Client: My target is a nuclear transport factor 2 family protein from Rhodanobacteraceae: MMALTVATWHEIVRTRDARRLVDLLAEDVVFHSPVVHTPQRGKAITTQYLAAALHVLGNDTFRYLREICGDRDAVLEFQLELDGIEVNGVDMMRWDGEGRITEFKVMLRPLKAVNLVHAKMGEMLQASRHVAGTPEAEAAYRSTASDGKGQPA

My starting design is a 69-residue minibinder: DNLREAEEIYRVARRILEERNLSRRLREYGEVLISFLESFLDRGSTSPLAMEFLREMERDFLEDVREEQ

Backbone model:
């Protein structure tokens, strides 16, 4: 039997309706991106990341291949094509007794897919700290790094 | 241009958040939209992909605001 949390996540992915993320994520959720080492903590930043990912990765080729579900966790393998490149990865999640996601981790392969997704997510989340050359970019990076929150993708 | 459009979206969303009694869900979604907008406006740049996304978020936000009123 698929847990309600996983069923809700499938509906969000199918519809690309980021509005529903606000109710699915726990306040203290932790997000692990496929590219950035530092975990993102909190519902606001996790919602930003997942909303952007739904937009970048959401297309007609997206499908889940394999699902392994436990009592309070799941691993969902997916595949899609983006700009002619096959993207293969896993969404790993855990939830609490109320069904709210407390941990969400994404892994991707192959390297070409990681690089492509990283670039597109960077356009939306300003995740690239290595896009040097503008004072505003450097200031924004320093500000987010000093707080330990709001780490972009 | 795209930055002018992003500024307009920001002003509208901010006014709604400041002036309306919104449900917790809708207020939280609106705050996420504001966070994206502040990021782009502080940086002074956007992209076609980013603008497509912002327009989509704004549309969804405004739709729900109307339905709650």
């Amino acid at each position: 039997m698929m847990a309600l949390t996983v069923a809700t996540w499938h509906e969000i992915v199918r519809t690309r309706d980021a509005r529903r993320l606000v109710d699915l994520l726990a306040e203290d959720v932790v997000f692990h991106s496929p590219v950035v080492h530092t975990p993102q903590r909190g519902k606001a930043i996790t919602t930003q990341y997942l909303a952007a990912a739904l937009h970048v990765l959401g297309n007609d080729t997206f499908r889940y291949l394999r699902e392994i579900c436990g009592d309070r966790d799941a691993v969902l393998e997916f595949q899609l094509e983006l700009d002619g490149i096959e993207v293969n990865g896993v969404d790993m999640m855990r939830w609490d007794g109320e069904g709210r996601i407390t941990e969400f981790k994404v892994m991707l392969r192959p390297l070409k897919a990681v690089n492509l997704v990283h670039a597109k997510m960077g356009e939306m989340l300003q995740a690239s700290r290595h896009v040097a050359g503008t004072p505003e970019a450097e200031a924004a990076y320093r500000s987010t790094a000093s707080d330990g929150k709001g780490q972009p993708a | 241009d795209n930055l002018r459009e992003a500024e307009e979206i920001y002003r509208v969303a901010r006014r709604i958040l400041e002036e309306r009694n919104l449900s917790r869900r809708l207020r939280e979604y609106g705050e996420v939209l504001i966070s994206f907008l502040e990021s782009f406006l502080d940086r002074g740049s956007t992209s076609p992909l980013a603008m497509e996304f912002l327009r989509e978020m704004e549309r969804d936000f405004l739709e729900d605001v109307r339905e709650e009123q």

How does it sit?

Consultant: Every structure and outcome here is computed, not measured in an assay. On binder helix 2, R25 and E28 form salt bridges with target D23 and K43, while Y29, V32 and F36 lie against the surface. On helix 3, L49 and F53 pack around target M124, and D60, E63 and D64 gather near target R19.

Client: Binder S35, on helix 2, grazes target Q48, and L49 rests on target K120, E123 and M124. What does S35A+L49F do to binding?

Consultant: It strengthens predicted binding and becomes the baseline. A35 still grazes Q48, while F49 covers target H55, V56, K120 and M124. Binder F36, S39 and R43 also gain contacts. The ring probably fills this patch better, though neither substitution is tested alone.

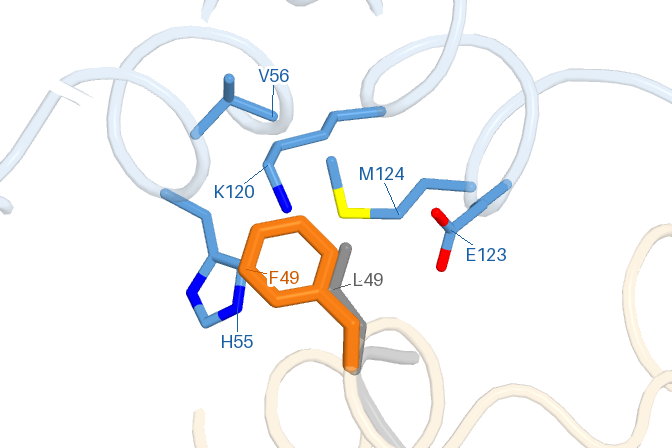
L49F near target H55, V56 and M124, with the old side chain gray, the new one orange and target residues blue. Dashes in these pictures mark polar contacts in a single prediction; the discussion ignores those that don't recur across predictions.

Client: D42, on helix 2, has a salt bridge to target R129 and a hydrogen bond to target Y141. Should I expect D42E to leave binding intact, or change it?

Consultant: Expect it intact, so the baseline stays. E42 loses both partners and only brushes target Q126, suggesting those bonds contribute little.

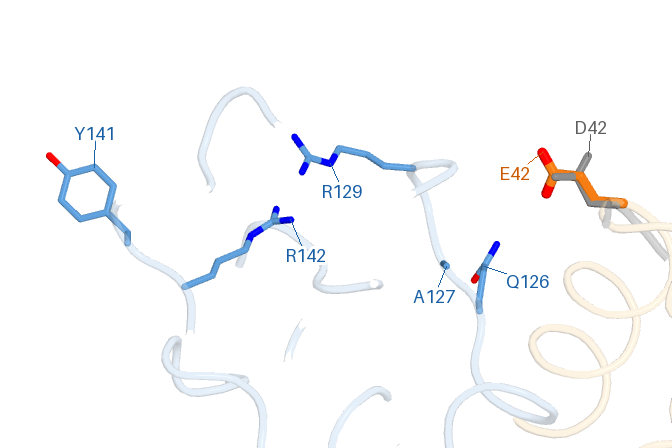
D42E with target Q126, R129 and Y141.

Client: D42P+E56Q replaces that same aspartate, plus helix 3's E56, which hydrogen-bonds to target H55. Before I order it, does it hurt binding?

Consultant: Yes, predicted binding suffers. Neither new residue keeps a steady contact. Since D42E sheds the aspartate's bonds harmlessly, proline may be disturbing the helix, but E56Q could contribute.

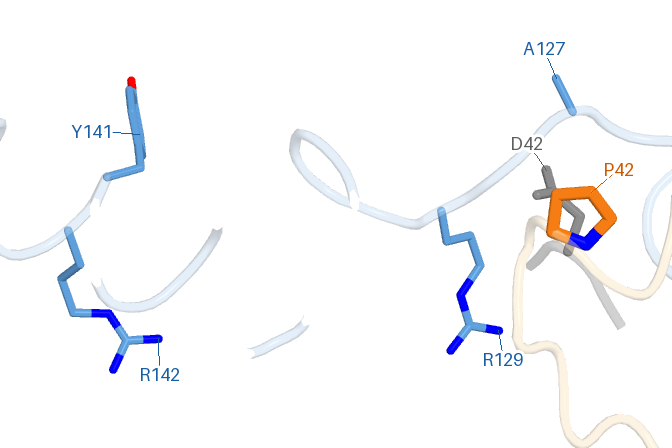
D42P with target R129 and Y141.

Client: On helix 2, F36 nestles against target Q48, A52, M124 and L125, while E38 skims target Y141. What does F36G+E38P do?

Consultant: It greatly weakens predicted binding, and the mutant cannot be placed reliably. Glycine removes the ring and both substitutions tend to destabilize helices, so either could be responsible.

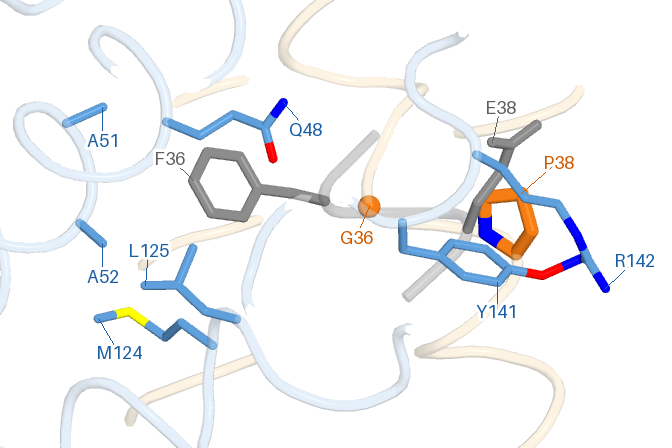
F36G+E38P laid onto the earlier design's pose, with target Q48, A52, L125 and Y141.

Client: F36Y+D42G alters that ring and the aspartate contacting target R129 and Y141. Should I expect binding to change?

Consultant: Yes, expect it to be far worse. Y36 hydrogen-bonds to the target's Q48 backbone but loses A52 and M124, and G42 has no lasting contact. The hydroxyl may displace the ring, or glycine may loosen the helix.

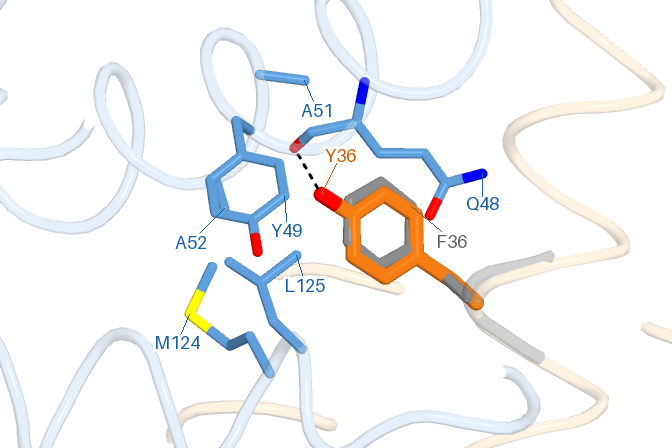
F36Y among target Q48, A52, M124 and L125.

Client: Binder R25 pairs with target D23, lies on V22 and hydrogen-bonds to the R19 backbone; binder E38 just reaches target Y141. Would R25W+E38S hurt?

Consultant: Yes, modelled binding suffers badly. W25 only grazes V22 and D23, and S38 holds no contact. Losing arginine's charge pairing is a plausible cause, although E38S is not ruled out.

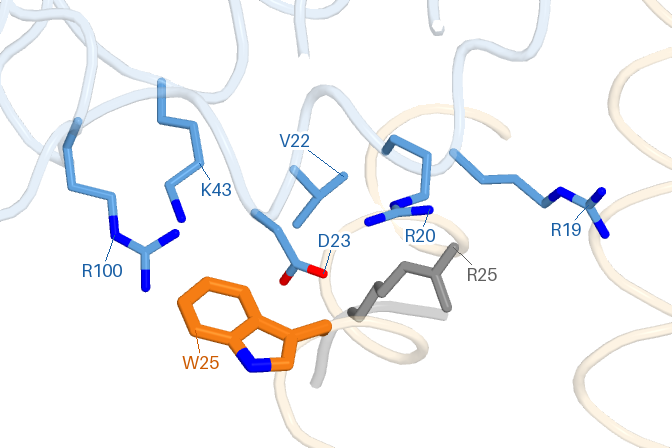
R25W beside target R19, V22 and D23.

Client: A50, on helix 3, lightly touches target E123 and M124. What does A50S do?

Consultant: It sharply weakens predicted binding. No dependable arrangement emerges, so contacts cannot explain it. Perhaps the hydroxyl is costly to bury, or serine supports the helix less well.

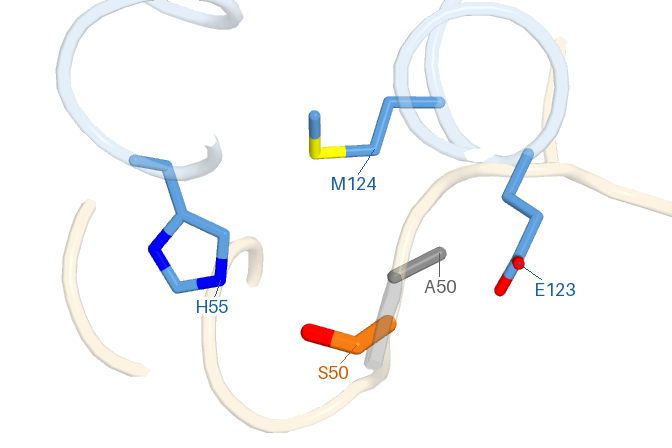
A50S laid onto the earlier design's pose, with target H55, E123 and M124.

Client: Binder F49 covers target H55, V56, K120 and M124. Should F49Y leave binding intact?

Consultant: It should, by prediction, and the baseline keeps phenylalanine. Y49 retains those partners and adds target E123, so this site apparently accepts either ring.

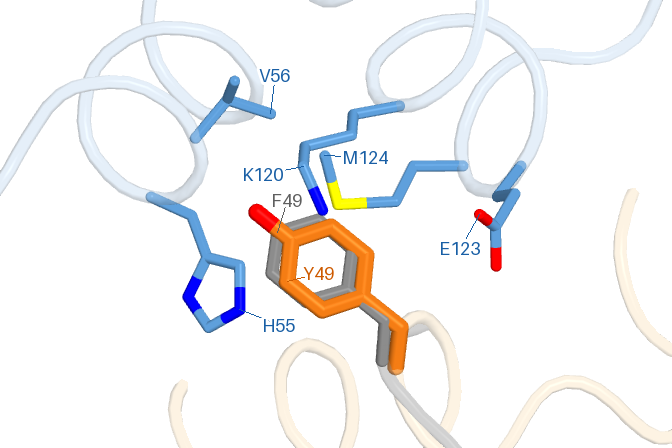
F49Y against target H55, V56, K120, E123 and M124.

Client: E38M+F49I replaces that ring and the glutamate skimming target Y141. Before it goes on the order sheet, does it hurt?

Consultant: Yes, predicted binding falls steeply. I49 touches target E123 and M124 but misses H55, V56 and K120. The binder shifts: its M38 and Y10 meet target E138 and Y141, while its S39, R43 and S47 lose hydrogen bonds. Branched isoleucine may replace a flat ring poorly, or methionine may favor the shifted position.

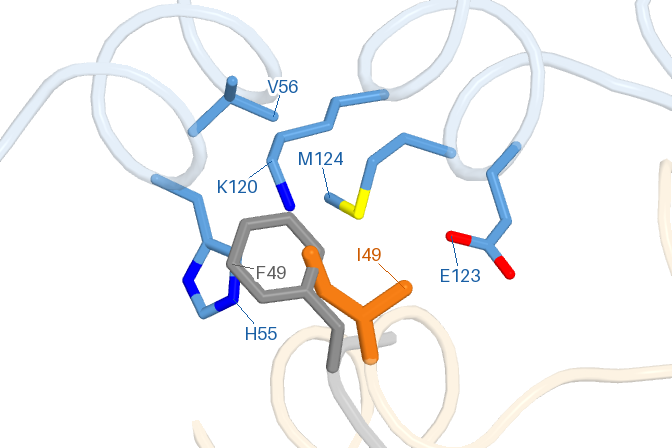
F49I with target H55, V56, E123 and M124.

Client: S39, on helix 2, hydrogen-bonds to the backbone of target Q126. What does S39R do?

Consultant: It strengthens computed binding and joins the baseline. R39 hydrogen-bonds to target Q48 and the L125 backbone and lies along L125, while binder F49 picks up target E123. Arginine's length probably lets it bridge two target helices.

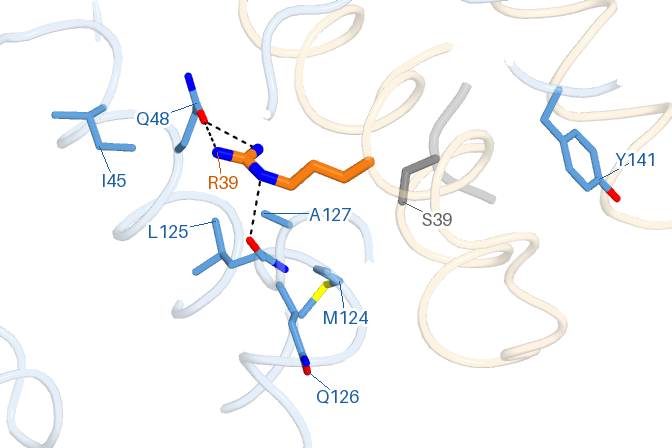
S39R near target Q48, L125 and Q126.

Client: F53, on helix 3, sits against target A51, A52, H55 and M124. Should I expect F53Y to change binding?

Consultant: Expect a large change for the worse. Y53 hydrogen-bonds to the A51 backbone but leaves A52. Binder F49 loses target E123, and binder E56 its bond to H55. This largely nonpolar spot seems unable to take a hydroxyl without disturbing the packing.

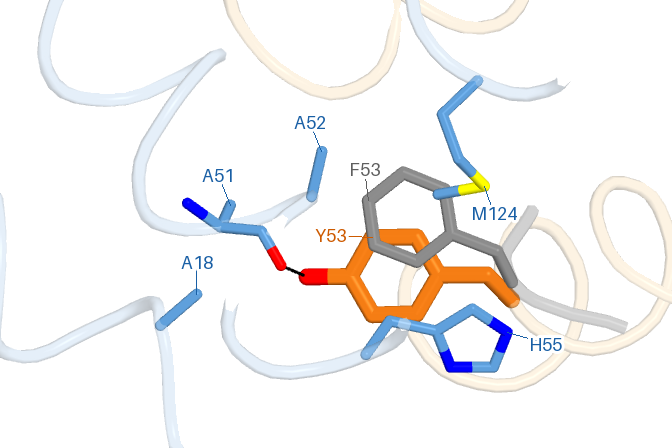
F53Y among target A51, A52, H55 and M124.

Client: R14, on helix 1, has no steady target contact. Does R14N hurt?

Consultant: No, it's predicted to be essentially neutral, and the baseline stands. N14 also engages nothing, which likely explains it.

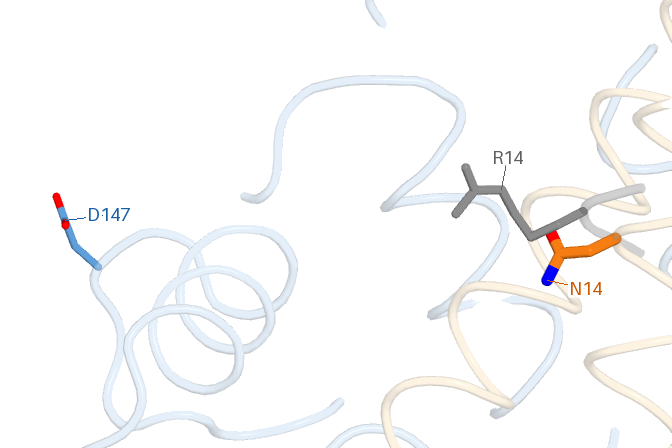
R14N with target D147.

Client: E7, also on helix 1, lacks a regular target partner. What does E7L do?

Consultant: Nothing notable; modelled binding holds steady, and E7 stays. Leucine finds no lasting contact either, so its hydrophobicity presumably goes unused.

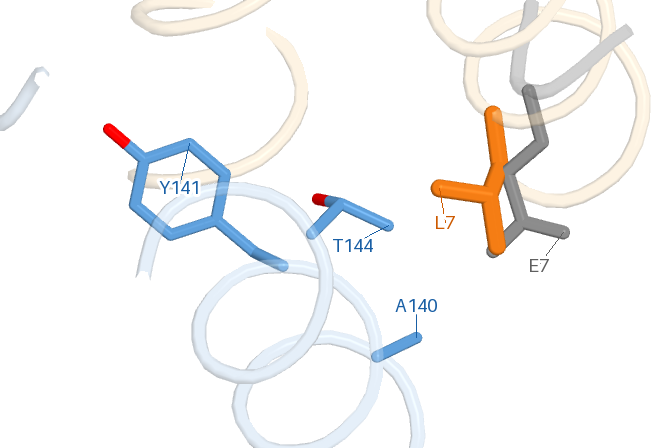
E7L with target A140, Y141 and T144.

Client: D60, on helix 3, lies against target R19, bonding to it through the binder backbone, and is near the similarly charged target D17. Should D60R leave binding intact, or change it?

Consultant: Change it for the better, by prediction, making this mutant the baseline. R60 forms a salt bridge with D17, hydrogen-bonds to the target's T15 backbone and keeps the R19 contacts. Turning repulsion into attraction apparently outweighs both R19's nearby positive charge and the loss of binder E56's bond to target H55.

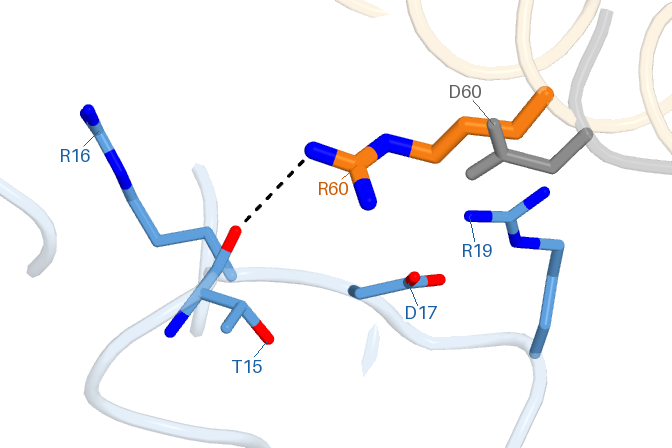
D60R beside target T15, D17 and R19.

Client: Y10, on helix 1, makes no stable target contact in the baseline. Before I order Y10R, does it hurt?

Consultant: No, computed binding is about the same, so the baseline is unchanged. R10 remains unengaged, and a new hydrogen bond from binder R43 to the target's Q126 backbone seems to add little.

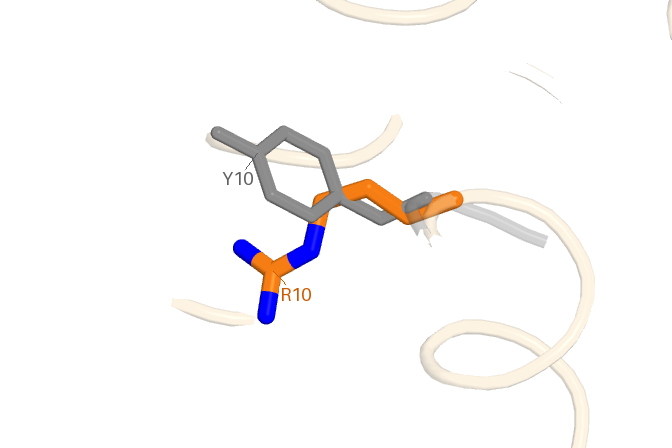
Y10R, with no target residue close enough to draw.

Client: R43, on helix 2, hydrogen-bonds to the target's G122 backbone and leans on Q126. What does R43A do?

Consultant: It weakens predicted binding. A43 touches target S128 instead, and binder F49 loses target E123. Alanine probably cannot make up for arginine's reach and hydrogen bonding.

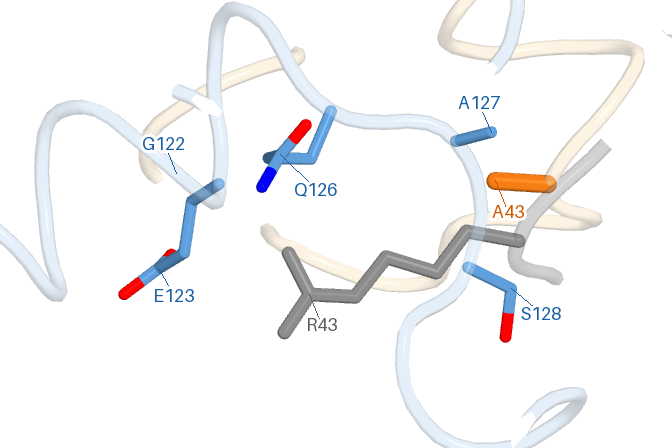
R43A near target G122, Q126 and S128.

Client: Which design comes out best overall?

Consultant: The one carrying S35A+S39R+L49F+D60R. It is predicted to bind far better than the start, with a confidently modelled interface: DNLREAEEIYRVARRILEERNLSRRLREYGEVLIAFLERFLDRGSTSPFAMEFLREMERRFLEDVREEQ

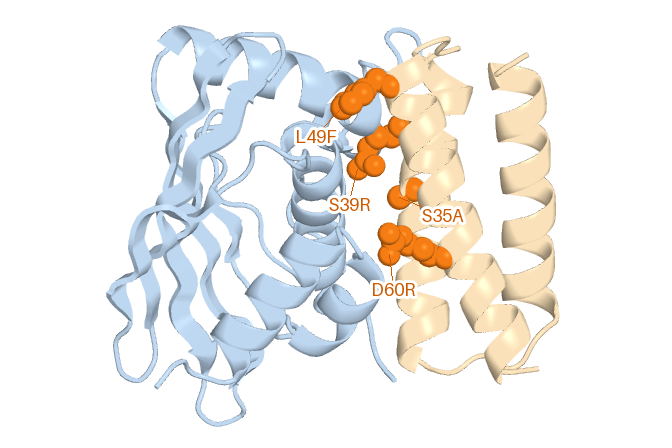
The final complex, with the target pale blue, the binder pale orange and side chains that differ from the start as orange spheres.

Client: So what does this target want from a binder?

Consultant: The predictions favor an aromatic core around target M124: phenylalanine at binder positions 36 and 53, phenylalanine or tyrosine at 49, and alanine alongside at 50. Around it they favor arginines, with 39 reaching target Q48 and L125, 43 reaching the G122 backbone, and 60 pairing with D17. Binder R25, facing target D23, also looks worth keeping, though it and F36 change only in double mutants. Binder E28 pairs with target K43, and binder E63 and D64 with target R19, but their importance is untested.

The predictions disfavor adding a hydroxyl at 50 or 53, even where it gains a hydrogen bond, and trimming 43 to alanine. Less certainly, they warn against tyrosine at 36, isoleucine at 49, tryptophan at 25, and proline or glycine in helix 2. The substitutions at 7, 10 and 14 on helix 1 make little predicted difference, leaving helices 2 and 3 to carry the interface.